The target is an autophagy-related protein from Pentapetalae.

Target sequence: MAKSSFKLEHPLERRQAEASRIREKYPDRIPVIVEKAERSDVPDIDKKKYLVPADLTVGQFVYVVRKRIKLSAEKAIFVFVKNTLPPTAAMMSAIYEENKDEDGFLYMTYSGENTFGLLH

Starting nanobody, numbered sequentially along the chain: EVQLVESGGGLVQAGGSLRLSCAASGFTFSDAIMDWYRQAPGKQRVVVASIFTDDWTIYSNSVKGRFTISRDNAKNTVYLQMNSLKPEDTAVYYCAAQDTSTYIGVPAYWGQGTQVTVSS

Backbone model:
Amino acid sequence: MAKSSFKLEHPLERRQAEASRIREKYPDRIPVIVEKAERSDVPDIDKKKYLVPADLTVGQFVYVVRKRIKLSAEKAIFVFVKNTLPPTAAMMSAIYEENKDEDGFLYMTYSGENTFGLLH
Amino acid sequence: EVQLVESGGGLVQAGGSLRLSCAASGFTFSDAIMDWYRQAPGKQRVVVASIFTDDWTIYSNSVKGRFTISRDNAKNTVYLQMNSLKPEDTAVYYCAAQDTSTYIGVPAYWGQGTQVTVSS
Repeated sequence: MAKSSFKLEHPLERRQAEASRIREKYPDRIPVIVEKAERSDVPDIDKKKYLVPADLTVGQFVYVVRKRIKLSAEKAIFVFVKNTLPPTAAMMSAIYEENKDEDGFLYMTYSGENTFGLLH
Repeated sequence: EVQLVESGGGLVQAGGSLRLSCAASGFTFSDAIMDWYRQAPGKQRVVVASIFTDDWTIYSNSVKGRFTISRDNAKNTVYLQMNSLKPEDTAVYYCAAQDTSTYIGVPAYWGQGTQVTVSS
């Protein structure tokens, strides 16, 4: 029962308009919102909005996320889509087509724990 | 004023190499994520390589293993070493600097482009 702060701060029609404009202007990029899971003890991310190349893998994108949260190489993070760990070898374009929100963004949540989705 | 000036384009036979340069001014170069894009005739402009502030790099699948992006912060310059060139690499190549104030991955400033033509 995690709620996106981006969704809480921005009405649906505004989010839809932004995603549509971004997809039109950057058709080779995927709009992604990255947020910290509730009650995770990892650092907050400084930037939540990403335009990722369509052929970037999930594993490569997780590395980008690690750099934004300044996580040391020995510490793990887990990045979820709809409470599920996506395969690291999957293309971000495939994840997007299967999991995009109604507003046109892909939402991903990061956590220091592999057990996401416990009730909060 | 932000300026990005590409150089090093030209005509080259298939299997050959070229090195593109992009001289930057008007912003703090060492803080910027830098991209190379290309636009083939009749096609949309697409990213081929990106280099982050810590020299971490991302490549499109079409150029991975053949192209190398690098940066020299002392000279405010980003490079694209292009090896094993194919006729399909024929395009105008553009240097871009990202505006990370809203999204990671947004090209905000563009050079004028340099033509690369690969003959068979």

All structures and effects on binding described here are computed estimates, and none has been tested experimentally.

Does glutamine in place of Asp54, in the binder's CDR2 loop, improve binding?

Result: No, it is a predicted regression. Asp54 forms a salt bridge with Lys67 on a target helix, while the glutamine variant has no reliable modeled pose. The edit both removes a charge and lengthens the side chain, so this round cannot say which matters. The starting design remains the parent, the design on which the next edit is made.

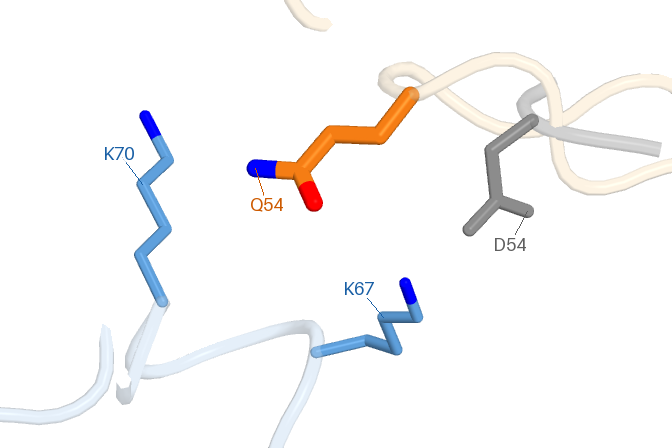
Glutamine (orange) in place of Asp54 (gray), with target residues Lys67 and Lys70 in blue. Throughout, dashed lines are the polar contacts of just the one model drawn; some don't hold up in repeat predictions, and the text doesn't count them.

Is isoleucine in place of Tyr103, in the binder's CDR3, a downgrade from the parent?

Result: Yes, a predicted downgrade. Tyr103 hydrogen-bonds to the target's Glu18 and rests against that residue, Ile22, Lys49, Tyr50, Leu51 and Phe105. With isoleucine, the binder's placement becomes uncertain. A small branched side chain probably cannot cover the same surface as a flat ring, and it has no hydroxyl to offer.

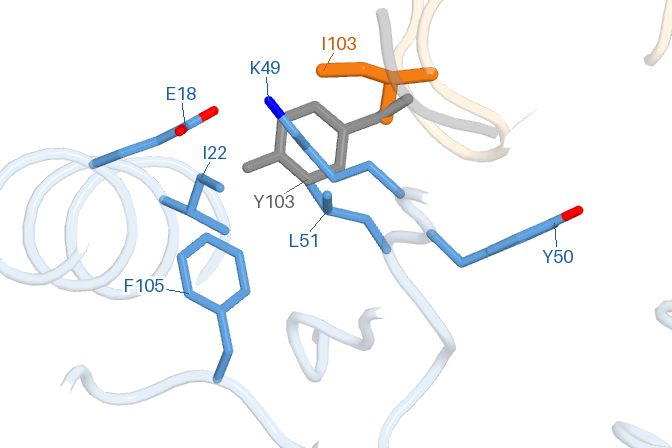
Isoleucine in place of Tyr103, with the target's Glu18, Ile22, Lys49, Tyr50, Leu51 and Phe105.

What's the likely effect of glycine in place of Asp35, in the binder's CDR1?

Result: Likely a loss in binding. Asp35 only grazes the target's Arg29, yet the glycine variant settles into no convincing complex. A negative charge near that arginine may help even without close contact, and glycine may also loosen the binder's backbone.

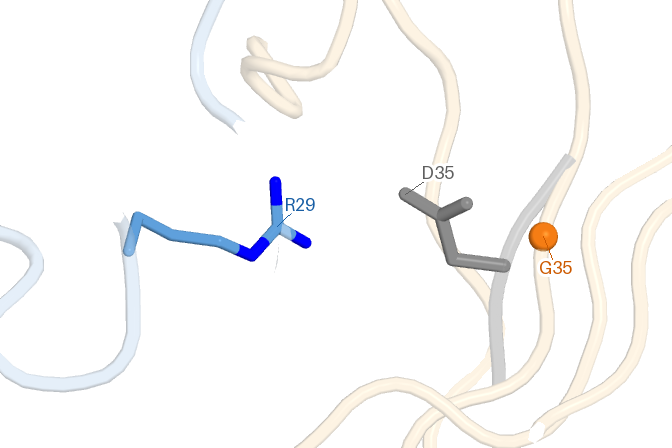
Glycine in place of Asp35, near the target's Arg29.

Does tyrosine in place of Ile58, in the binder's CDR2, represent an improvement?

Result: Yes, a large predicted improvement, and this variant becomes the parent. Isoleucine leans only on the target's Leu56. Tyrosine keeps that contact, extends to the target's Pro53 and Asp55, and hydrogen-bonds to Asp55. A broad ring with a polar tip seems well matched to a patch where nonpolar residues flank an acid.

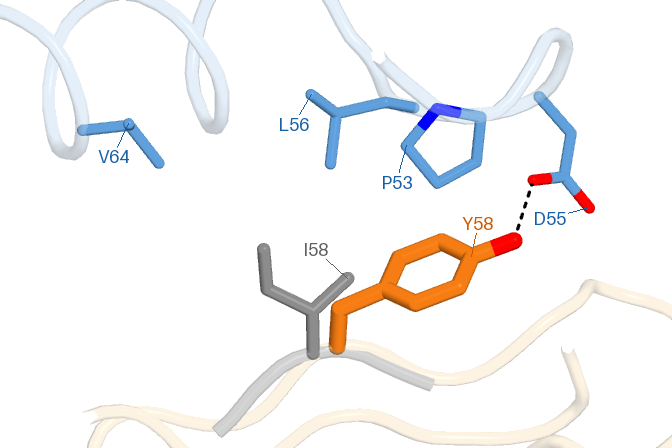
Tyrosine in place of Ile58, with the target's Pro53, Asp55, Leu56 and Val64.

Should valine in place of the binder's Asp54 count as a downgrade?

Result: Yes, a steep predicted downgrade. In this parent, Asp54 hydrogen-bonds to the target's Tyr63 as well as pairing with its Lys67. Valine's side chain can make neither polar interaction, which may be why the variant cannot be placed reliably.

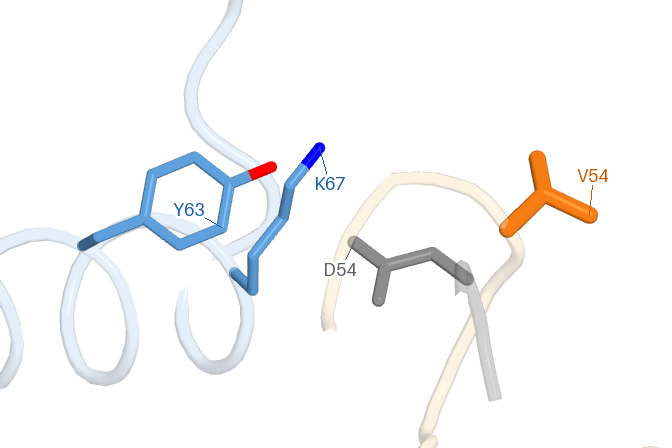
Valine in place of Asp54, beside the target's Tyr63 and Lys67.

What should we expect from valine in place of the binder's Tyr58?

Result: A large predicted loss in binding. Tyrosine spans the target's Pro53, Asp55 and Leu56, whereas valine leaves the complex poorly defined. Valine is shorter even than the earlier isoleucine, supporting the idea that this position needs reach.

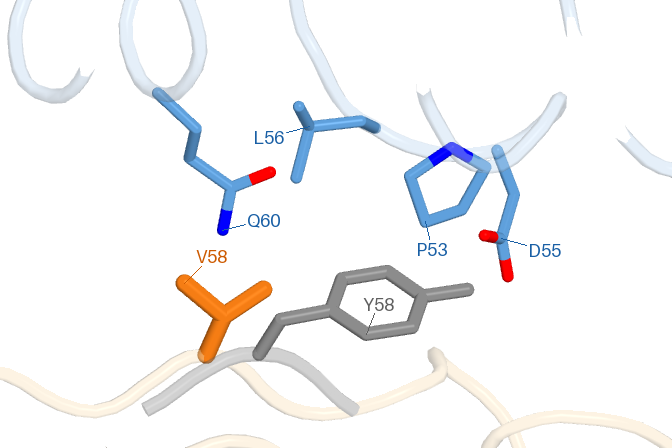
Valine in place of Tyr58, with the target's Pro53, Asp55, Leu56 and Gln60.

Does tryptophan in place of Ile104, in the binder's CDR3, improve on the parent?

Result: No, it is a large predicted regression. Both residues make backbone hydrogen bonds with Lys49 and Leu51 on a target strand and touch the intervening Tyr50. Tryptophan, however, trades the target's Lys47 and Arg68 for its Val52 and Val64. Elsewhere, binder Trp56 loses contact with target Val64, and binder Pro107 with target Tyr26. The bulky ring appears to fit only at the expense of other contacts.

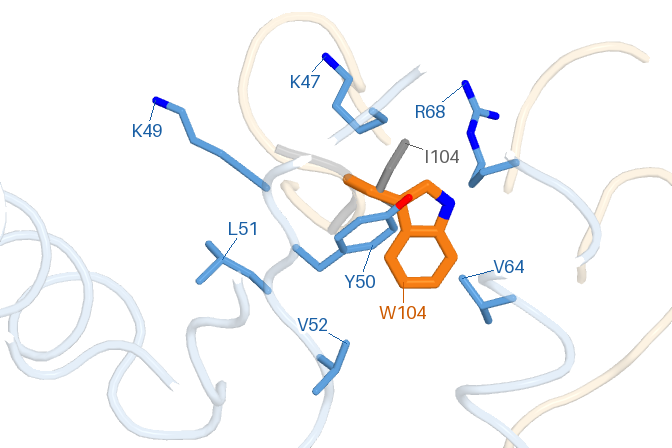
Tryptophan in place of Ile104, with the target's Lys47, Lys49, Tyr50, Leu51, Val52, Val64 and Arg68.

Is arginine in place of the binder's Tyr103 a step down?

Result: Yes, a long step down in predicted binding. Arginine gains a salt bridge with the target's Glu18, but gives up most of the ring's packing and brings a positive charge close to the target's Lys49. The backbone hydrogen bond between binder Thr100 and target Lys47 also disappears. The new charge pair seems poor compensation for leaving a largely nonpolar pocket unfilled.

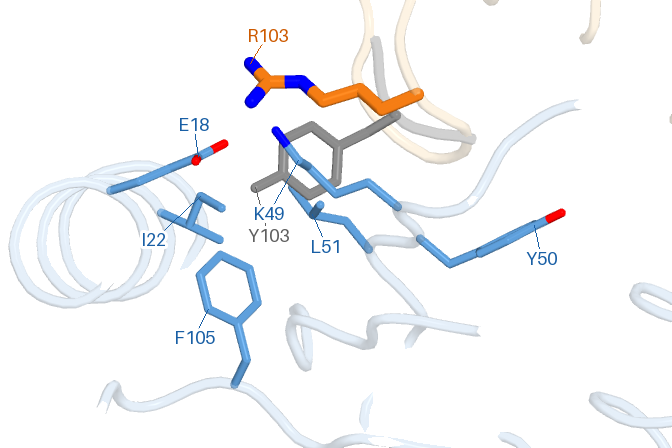
Arginine in place of Tyr103, among the target's Glu18, Ile22, Lys49, Tyr50, Leu51 and Phe105.

What's the likely effect of valine in place of Pro107, in the binder's CDR3?

Result: Likely a gain in binding, and Val107 is carried forward alongside Tyr58. Proline rests against the target's Tyr26, whereas valine makes a backbone hydrogen bond to it. Replacing proline frees a backbone NH and relaxes the loop's geometry, either of which could allow that bond. Binder Asp35 also gains a salt bridge with target Arg29.

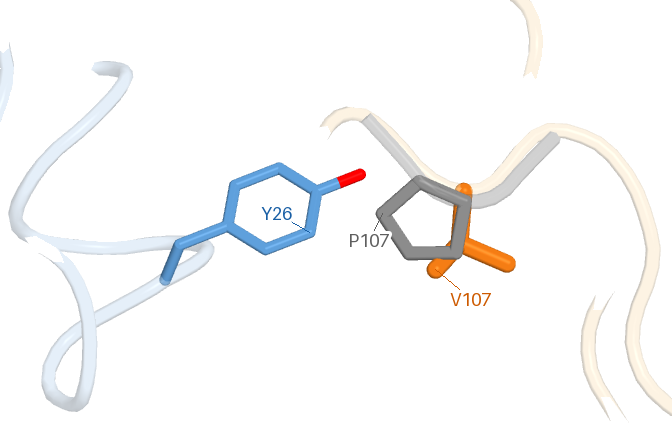
Valine in place of Pro107, beside the target's Tyr26.

Does leucine in place of the binder's Tyr103 improve binding?

Result: No, a large regression is predicted. Tyrosine sits between the target's Glu18 and Ile22 on a helix and its Lys49 to Leu51 on a strand, but the leucine variant finds no dependable pose. Taken with isoleucine and arginine, this suggests that neither hydrophobicity nor a partner for Glu18 is enough alone.

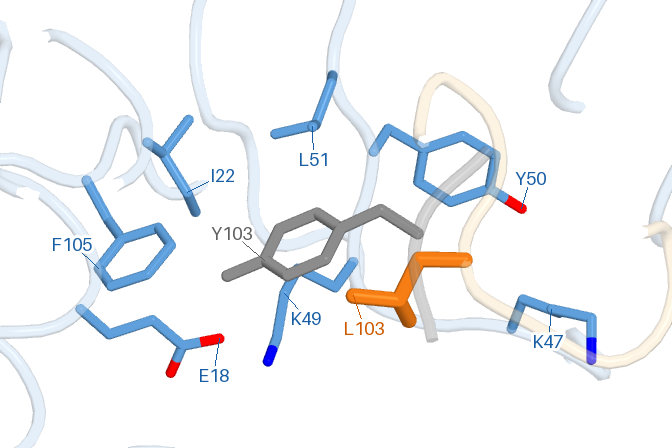
Leucine in place of Tyr103, with the target's Glu18, Ile22, Lys47, Lys49, Tyr50, Leu51 and Phe105.

Would isoleucine in place of the binder's Asp35 be a downgrade?

Result: Yes, a severe one in the prediction. The edit removes the acid that now pairs with the target's Arg29, and no trustworthy complex emerges. Since both tiny glycine and bulky isoleucine fare worse, the carboxylate is probably what counts.

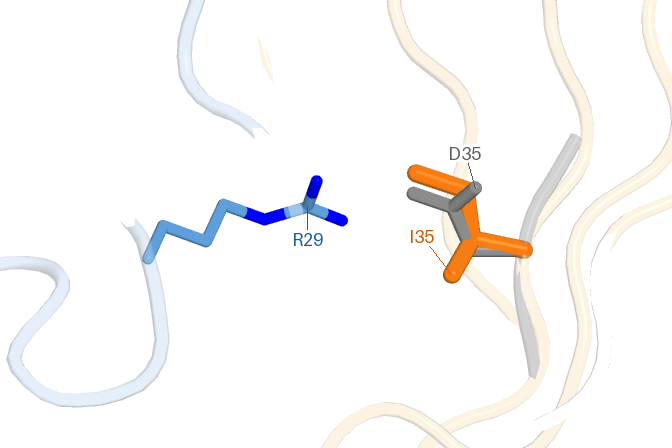
Isoleucine in place of Asp35, overlaid on the parent's pose near the target's Arg29.

How is glutamine in place of Thr102, in the binder's CDR3, likely to affect binding?

Result: Likely no real change, so the parent keeps threonine. Either residue merely brushes the target's Lys49, which presumably leaves little to gain or lose from swapping these polar side chains.

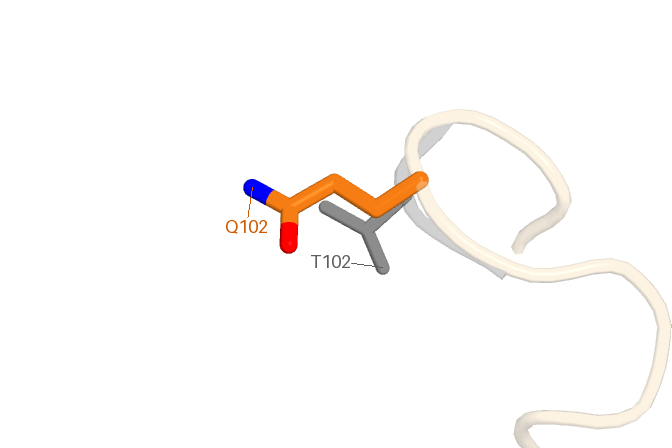
Glutamine in place of Thr102, with no target residue close enough to draw.

Is isoleucine in place of Trp56, in the binder's CDR2, an improvement?

Result: No, it is a major predicted regression. Tryptophan lies across Gln60, Tyr63 and Val64 on a target helix, and with isoleucine the binding arrangement is unclear. The wide indole ring probably covers this helix face in a way a compact side chain cannot.

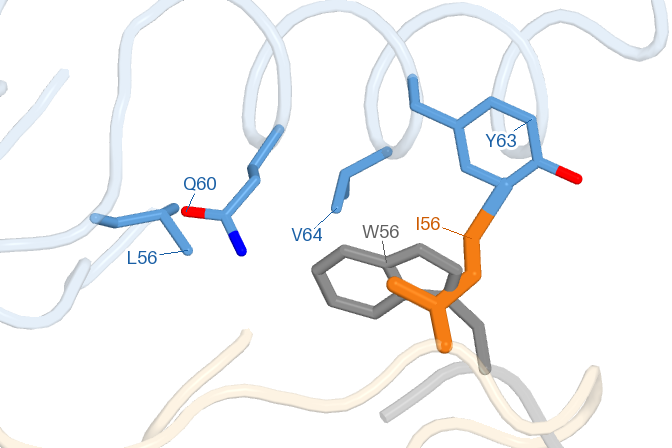
Isoleucine in place of Trp56, with the target's Leu56, Gln60, Tyr63 and Val64.

Should asparagine in place of the binder's Asp54 be considered a downgrade?

Result: No, it is predicted to be essentially a lateral move, and Asp54 stays. Asparagine gives up the salt bridge with target Lys67 and hydrogen-bonds to target Tyr63. The charge therefore looks dispensable. Given the glutamine and valine rounds, the requirement seems to be a polar group on a short side chain.

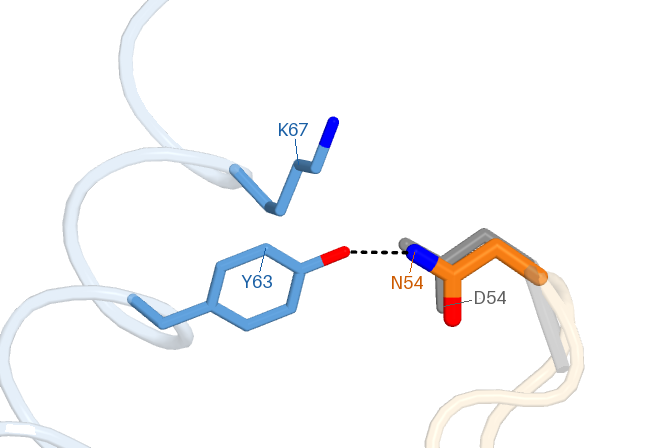
Asparagine in place of Asp54, beside the target's Tyr63 and Lys67.

What's the likely effect of methionine in place of the binder's Val107?

Result: Likely a large loss in binding. The backbone hydrogen bond to target Tyr26 survives, and binder Gly105 even gains one to target Arg29. The contacts do not explain this loss.

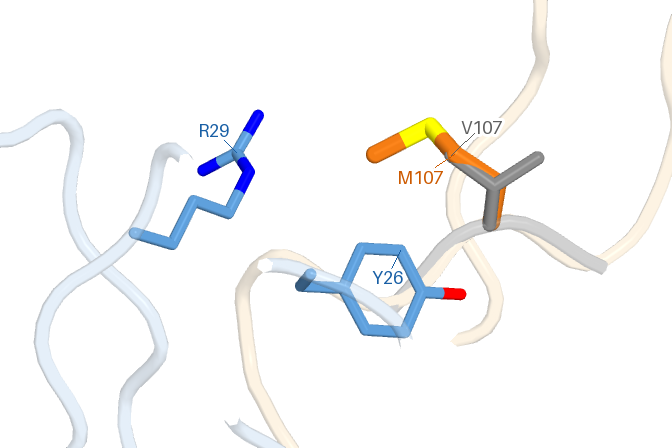
Methionine in place of Val107, with the target's Tyr26 and Arg29.

Does methionine in place of Phe52, in the binder's CDR2, improve binding?

Result: No, predicted binding falls sharply. Both side chains touch target Val64, and binder Asp54 adds packing against target Lys67, so the contacts offer no clear cause. One possibility is that a rigid ring supports this surface better than a flexible chain.

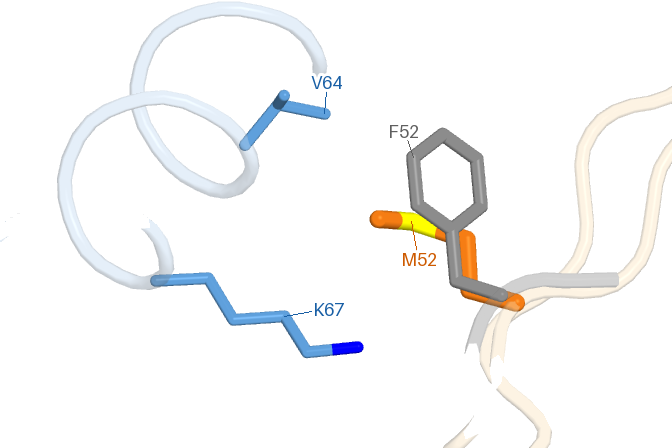
Methionine in place of Phe52, with the target's Val64 and Lys67.

Is tyrosine in place of Ser101, in the binder's CDR3, a downgrade?

Result: Yes, a large predicted downgrade. Serine makes only glancing contact with the target's Lys47, yet the tyrosine variant has no well-defined pose. The ring may crowd the interface or reshape the loop, since light contact does not guarantee spare room.

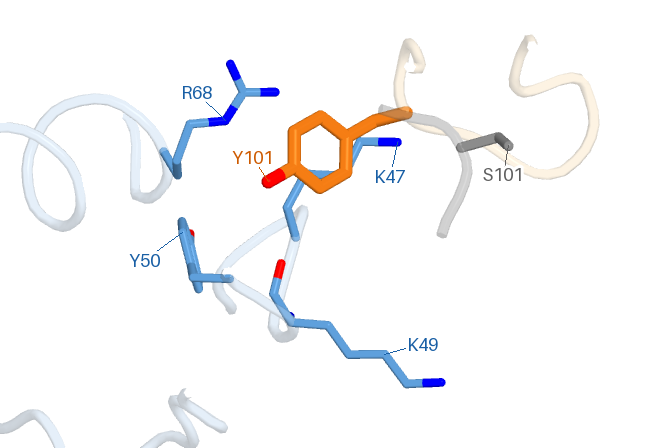
Tyrosine in place of Ser101, overlaid on the parent's pose with the target's Lys47, Lys49, Tyr50 and Arg68.

What should we expect from alanine in place of Val106, in the binder's CDR3?

Result: A predicted gain in binding, and the edit is kept. Alanine touches target Tyr26 as valine does. Meanwhile, binder Gly105 gains a backbone hydrogen bond to target Arg29, and binder Val107 now nestles against target Tyr26 too. The smaller side chain may let its neighbors settle closer.

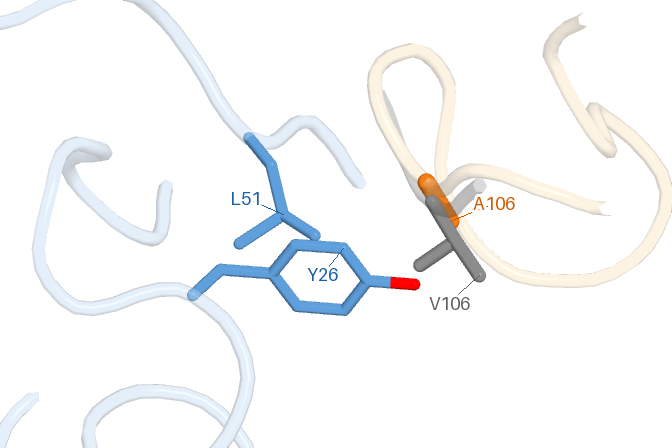
Alanine in place of Val106, with the target's Tyr26 and Leu51.

The best design in the series carries Tyr58, Ala106 and Val107. Its predicted binding is far better than the starting design's, and its interface is modeled with confidence.

Its sequence: EVQLVESGGGLVQAGGSLRLSCAASGFTFSDAIMDWYRQAPGKQRVVVASIFTDDWTYYSNSVKGRFTISRDNAKNTVYLQMNSLKPEDTAVYYCAAQDTSTYIGAVAYWGQGTQVTVSS

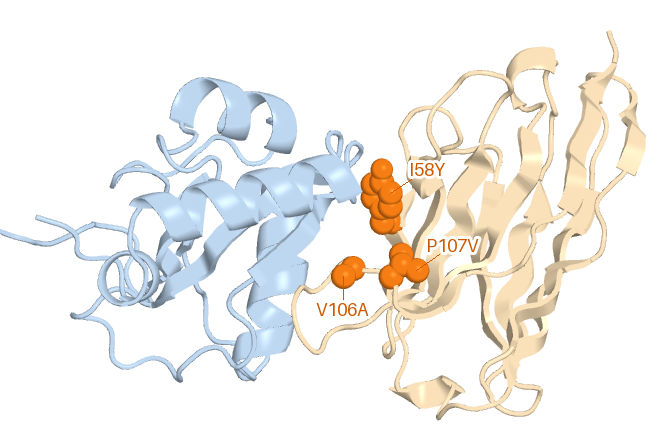
The whole final complex, with the target in pale blue, the binder in pale orange and side chains that differ from the start as orange spheres.

What does this target want from a binder? In CDR3, the predictions favor Tyr103, whose ring fills a pocket while bonding to target Glu18, and Ile104, a medium-sized hydrophobic residue whose backbone pairs with the target's strand. Compact Ala106 and Val107 suit the surface around target Tyr26.

In CDR2, they favor aromatics: Phe52 and Trp56 against the helix bearing target Val64, and Tyr58 reaching target Asp55. Binder position 54 does best with a short polar residue, aspartate or asparagine, and position 35 in CDR1 with an acid facing target Arg29. The binder's framework also contacts the target through Tyr37, Gln44, Val46, Val47 and Asn61, though no round tests them.

The predictions argue against replacing the interface aromatics with nonaromatic side chains, putting nonpolar residues at binder positions 35 or 54, and installing large side chains at 101, 104 or 107.